Fitting a nanobody to the surface of a bacterial Se/S carrier-like protein

A surface that mixes exposed hydrocarbon with charged side chains sets a binder two tasks at once: it must cover the nonpolar groups, and it must find partners for any polar groups that it shields from water. The site studied here, on a bacterial putative Se/S carrier protein-like domain-containing protein, posed this problem across a loop and its neighbouring helices and strands. All structures and binding effects described here were computed, not measured.

The target sequence was: MVREGERVAIFNSIHRVMKAEKLLKGQGMVILLIPAPRDLHADCGLAIRYASADAVAVESSLREADLEPEEIHEKTAVGYSRLP

The starting nanobody was: EVQLVESGGGLVQPGGSLRLSCAASGFTFSKTPLSWVRQAPGKGLEWIGRIYLKGLTDYNPSLKSLVTISRDNSKNTLYLQMNSLRAEDTATYYCATTLVDEGLGEFKEYWGQGTTVTVSS

The predicted pose of the binder on its target:
């Protein structure tokens, strides 16, 4: 499902991930709400998937709305790499 | 059916300017980010930039001073303005977009067939 060159944003509550998804879709961002990948052990079962090429736009929008994810992971050839 | 059709390519002298167009159909243009990408002969793809809703634009830093991306939602058309063209700007230029396939839960990319720009004396 999640491919190389994509990111997954993890939130600590279903309320926050649903609010983030609604915000980003309303802004025309290309994102998908997905089951959280099992490798990431997310507290809520949902995450937001987006291309790394869109990271600046997606992540700045979340920050401006006070919806910063708890974790952001990038899918690489060898698995997930957690970003700062 | 999603279609992207680039136009405006041709032969231009070094130092010249050119505006490329991308006519789009088959999706809601005004709610969709779009990108320009180029490929020089014998080289890989080079991302130029992406324009989002309300004009937010993200550029390849190495090209930012040479190009401007704009859109006209009333004409469903994406533009690439190029200035101070050099021989290394000779390439096929593509517009592209990514849509969400809600039924499959996947992203799907669409590309035009490209328009060729040749910068030569």

Residues are numbered sequentially along each chain, not by an antibody convention. At the outset, the binder's CDR2 lay against target residues Q27 to M29 and the helix bearing A53, D54 and A57, while CDR1 touched target V30. CDR3 covered target V30 to L32 and reached the charged R3, K25 and R49. Each variant was built on the best design so far, the incumbent, and all replacements were in the binder.

The first variant carried L56I in CDR2, where the leucine only grazed target A57. Predicted affinity rose, and the variant became the incumbent. The isoleucine packed against target Q27 and M29, while binder L53 gained a backbone hydrogen bond to Q27 and binder D58 met target V56. Branching close to the backbone probably suited this surface and helped to settle the surrounding loop.

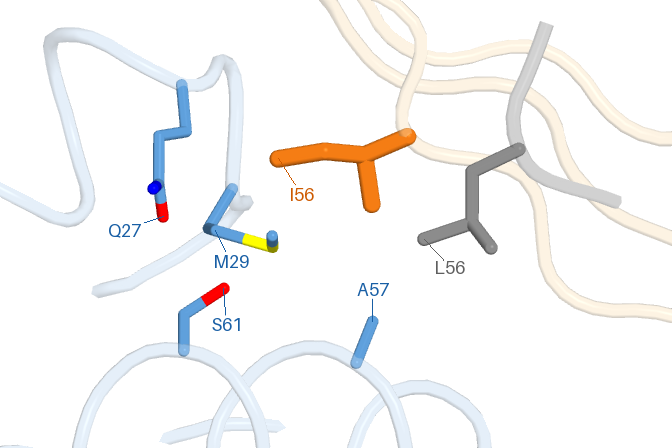
L56I beside target Q27, M29, A57 and S61, with the old side chain gray, the new one orange and target residues blue. In every panel, a dashed line is a polar contact in that particular model; the text goes by what most predictions agree on, which may be fewer bonds.

The next combined K54R, T98V, G103E and F107Y. K54 had brushed target G26 and Q27, T98 rested on V30, G103 had no lasting contact, and F107 lay among target E6, V30, I31, L32, R49 and Y50. This variant came out far behind in the prediction. It could not be placed reliably on the target, so no single replacement could be blamed.

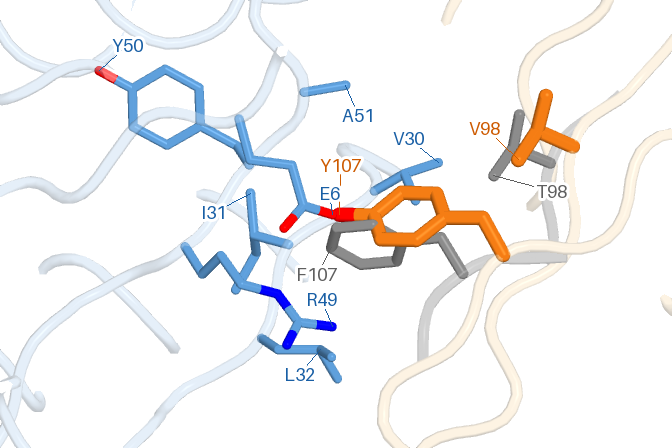
F107Y and T98V near target E6, V30, I31, L32, R49 and Y50.

Y52F, D58G, V100L and F107L were then made together. Y52 had packed against target M29, D54 and A57 and hydrogen-bonded to D54, D58 touched V56, V100 touched V30 and L32, and F107 occupied the site just described. Predicted affinity fell steeply, and no dependable binding geometry emerged. Loss of the tyrosine hydroxyl or the phenylalanine ring may have contributed, but the four effects were inseparable.

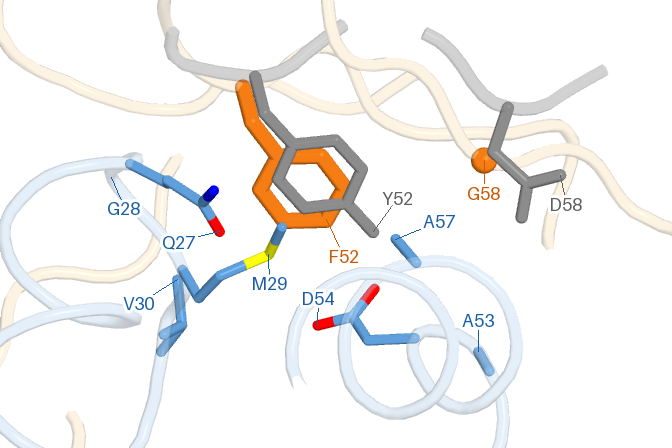
Y52F and D58G near target M29, A53, D54 and A57.

In CDR3, E102Y was paired with G105E. In the incumbent, E102 made only marginal contact with target K25, and the backbone of G105 hydrogen-bonded to target R49. The pair was superior by the score and was carried forward. Y102 now lay against target L32, while E105 preserved the backbone bond. Covering leucine with an aromatic ring was a plausible source of the gain, although neither replacement was introduced alone.

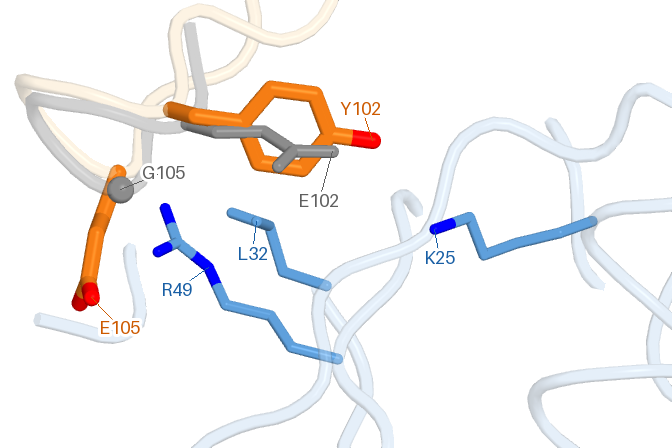
G105E and E102Y with target K25, L32 and R49.

Y52A replaced the tyrosine that lay against target M29 and A57 and hydrogen-bonded to D54. The variant was far inferior by the score and yielded no trustworthy complex. A methyl group could supply neither the ring's broad surface nor its polar tip, and the result suggested that at least one of them was needed.

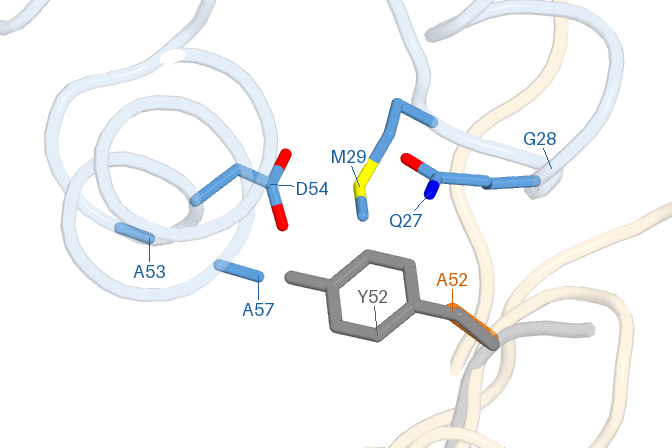
Y52A, laid onto the incumbent's pose, with target M29, A53, D54 and A57.

F107Y was next examined alone, adding a hydroxyl to the ring that contacted target E6, V30 to L32, R49 and Y50. Predicted affinity fell sharply. Of these partners the tyrosine retained only V30 and L32, although binder V100 gained contact with V30. The site apparently could not accommodate the hydroxyl, which takes up room and is costly to bury without a partner.

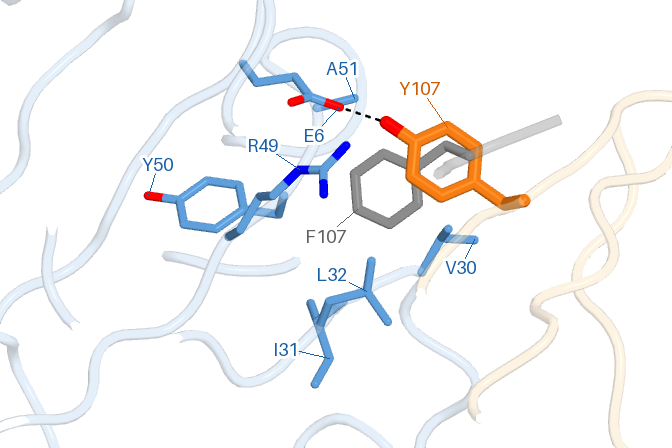
F107Y among target E6, V30, I31, L32, R49 and Y50.

L53T altered a CDR2 leucine that packed against target Q27 and G28 and shared a backbone hydrogen bond with Q27. In the prediction it came out well behind the incumbent. Threonine still hydrogen-bonded to the Q27 backbone, but the packing disappeared, as did the target contacts of binder I56 and D58. The leucine therefore seemed to help seat a longer stretch of CDR2.

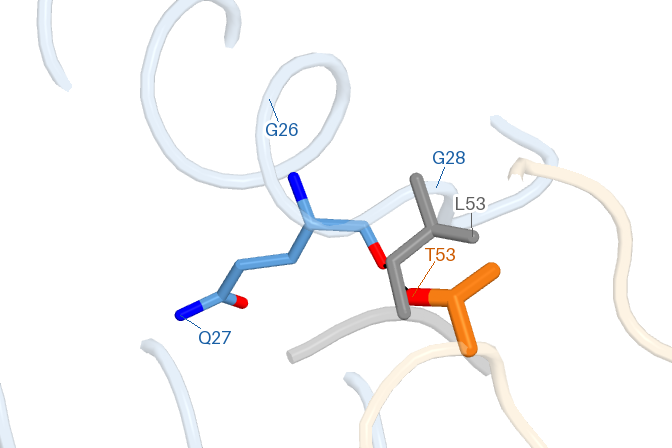
L53T beside target G26, Q27 and G28.

With Y102G, glycine took the place of the tyrosine resting on target L32. A large fall in predicted affinity followed. Glycine made no persistent contact, and binder T98 lost touch with target V30. This supported a real contribution from the ring, though greater loop flexibility may also have played a part.

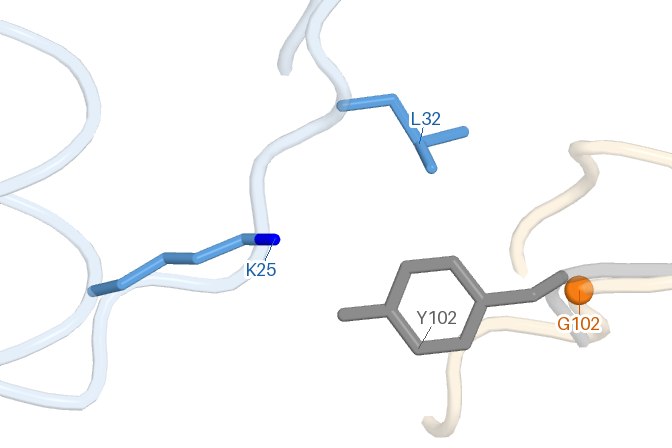
Y102G with target K25 and L32.

V100M lengthened another side chain that lay against target L32. By the score, this variant was markedly inferior. Methionine still reached L32, but its neighbours rearranged: binder E105, E106 and F107 gained packing with target L32, R3 and A51, respectively. Meanwhile binder T98 lost V30, F107 lost L32, and E106 lost its salt bridge to R49. The longer chain probably crowded a closely fitted part of CDR3.

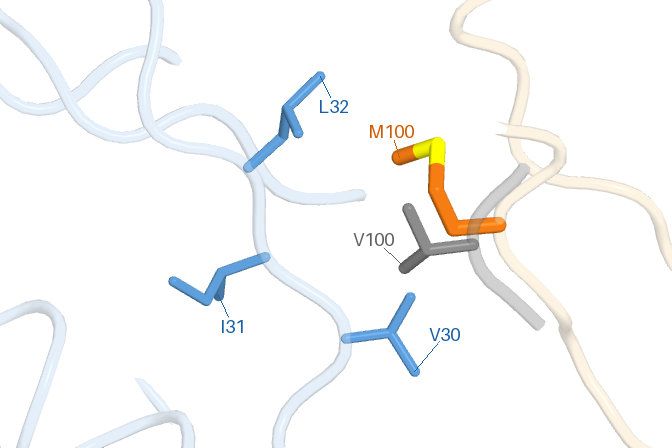
V100M beside target V30, I31 and L32.

L53G returned to the leucine that lay over target Q27 and G28. Predicted affinity fell greatly, and the binder's placement became uncertain. Glycine can form the same backbone hydrogen bond in principle, so this result, like that for threonine, pointed to the value of the larger nonpolar side chain.

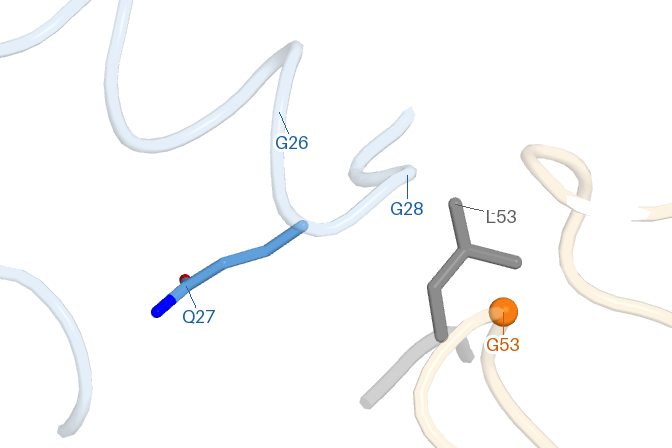
L53G beside target G26, Q27 and G28.

Another variant brought together P33A, V100I, E105G and F107Y. P33 had touched target G28 and V30, V100 touched L32, the E105 backbone bonded to R49, and F107 held its usual contacts, including I31 and Y50. The combination came out far behind in the prediction, with no reliable model of the complex. F107Y, already damaging alone, may have been sufficient cause, leaving the other three replacements unjudged.

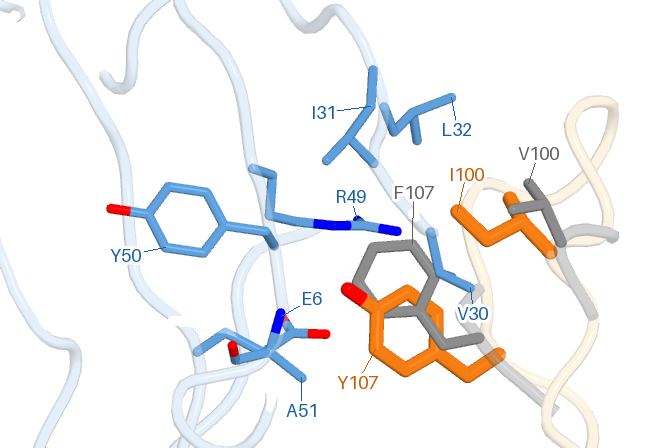
F107Y and V100I near target E6, V30, I31, L32, R49 and Y50.

T98G removed the short, branched side chain that met target V30 at the base of CDR3. The variant was inferior by a wide margin in the score, and its position on the target was unresolved. Threonine may have served both to cover the valine and to restrain the start of the loop.

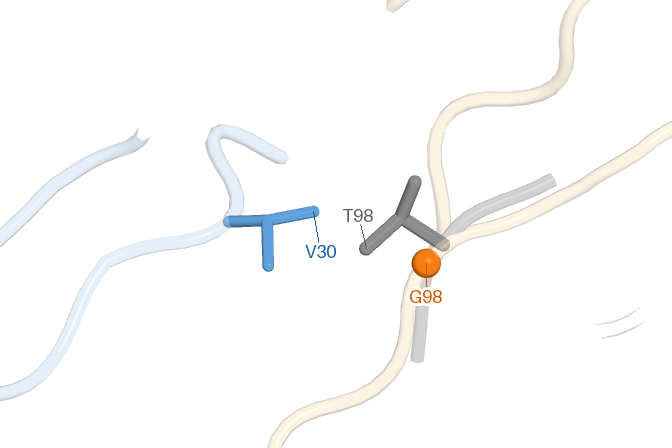
T98G next to target V30.

I56T kept the branching of the isoleucine that contacted target Q27 and M29, in a smaller and more polar residue. Predicted affinity fell substantially. Threonine had no stable contact with the target, the backbone bond from binder L53 to Q27 was lost, and binder D58 left target V56. Since leucine had also been inferior here, the position appeared to need both nonpolar bulk and the shape of isoleucine.

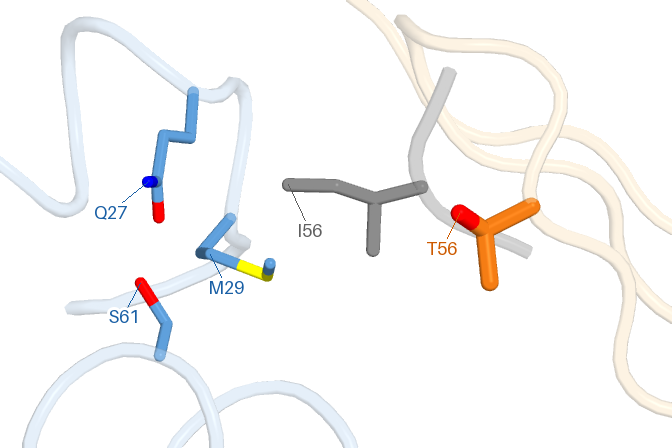
I56T with target Q27, M29 and S61.

D58V exchanged the aspartate lying against target V56 for valine. This variant came out ahead in the prediction and became the incumbent. Valine packed against both V56 and A57 of the target helix. Those side chains offer nothing to a carboxylate, so a hydrocarbon was probably the better match.

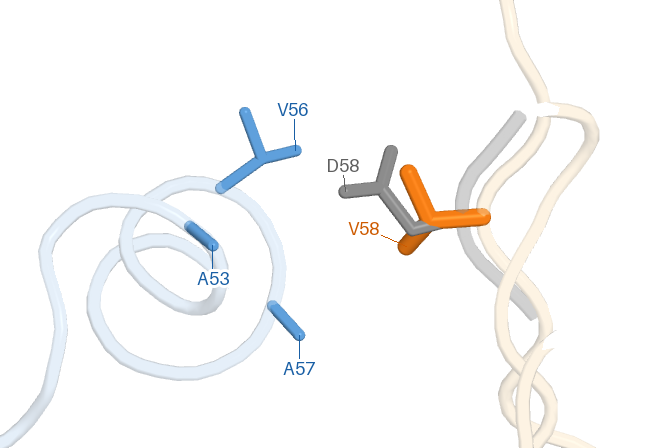
D58V beside target A53, V56 and A57.

T32S, P33M, G55D and G103A followed as a group. Of the old residues, only P33 had steady target contacts, with G28 and V30. Predicted affinity rose, and all four replacements were retained. M33 touched V30 alone, and binder R50 gained packing against target A53. These small contact changes did not clearly explain the improvement, and no one replacement could be credited.

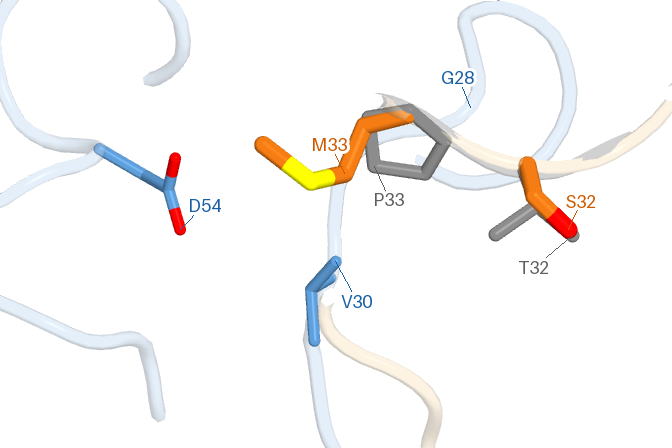
P33M and T32S with target G28, V30 and D54.

F107H put a smaller, polar ring in place of the phenylalanine surrounded by target E6, V30 to L32, R49 and Y50. It was greatly inferior by the score. Histidine, like tyrosine, kept only the contacts with V30 and L32. Aromatic character alone thus seemed insufficient, and the site probably preferred the size and nonpolar rim of a phenyl ring.

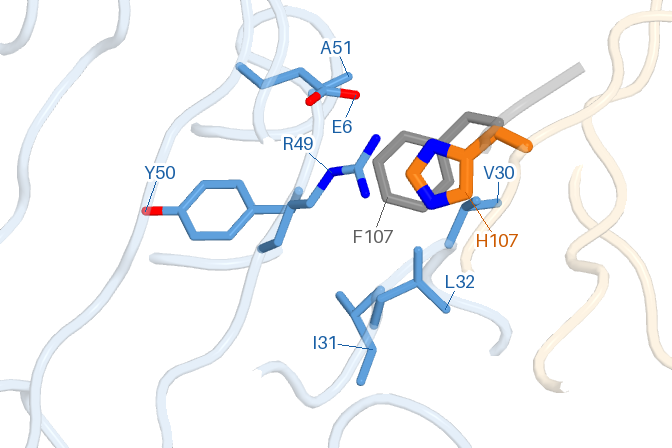
F107H among target E6, V30, I31, L32, R49 and Y50.

R50K replaced the binder arginine that formed a salt bridge with target D54, packed against A53 and hydrogen-bonded to its backbone. Predicted affinity was essentially unchanged, and the incumbent kept its arginine. Lysine preserved the salt bridge and packing without the hydrogen bond, which suggested that this bond contributed little.

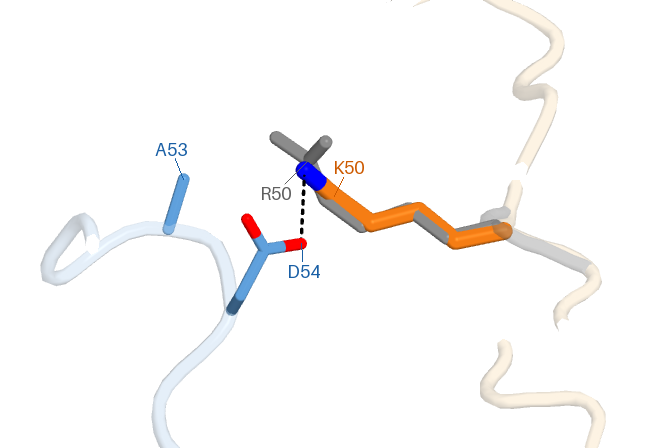
R50K with target A53 and D54.

The best design overall therefore carried T32S, P33M, G55D, L56I, D58V, E102Y, G103A and G105E. It came out far ahead of the starting nanobody in the prediction, and its interface was modelled with confidence.

Its sequence was: EVQLVESGGGLVQPGGSLRLSCAASGFTFSKSMLSWVRQAPGKGLEWIGRIYLKDITVYNPSLKSLVTISRDNSKNTLYLQMNSLRAEDTATYYCATTLVDYALEEFKEYWGQGTTVTVSS

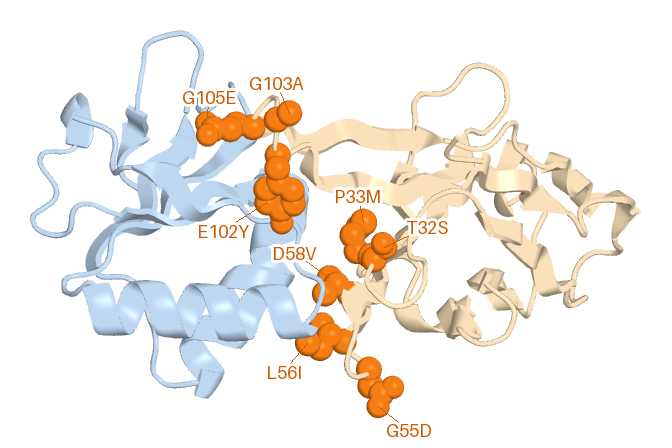
The whole final complex, with the target pale blue, the binder pale orange and side chains that differ from the start as orange spheres.

Taken together, the predictions favored closely fitted, largely nonpolar cover over two parts of the target. Around target V30 to L32, they favored phenylalanine at binder position 107, supported by a compact valine at 100, threonine at 98 and a tyrosine ring at 102. Along target Q27 to M29 and the neighbouring helix, they favored leucine at binder position 53, isoleucine at 56 and valine over aspartate at 58, with tyrosine at 52 supplying both packing and a hydrogen bond to D54.

The favored design also gave the target's charges partners. Either arginine or lysine served at binder position 50 opposite target D54, while the binder's E105 backbone met R49 and E106 paired with R3, although the worth of these links was not isolated. The changes to avoid, according to the predictions, were a more polar ring at 107, a long methionine at 100, threonine in place of the hydrocarbon at 53 or 56, and removal of side-chain bulk at 52, 53, 98 or 102.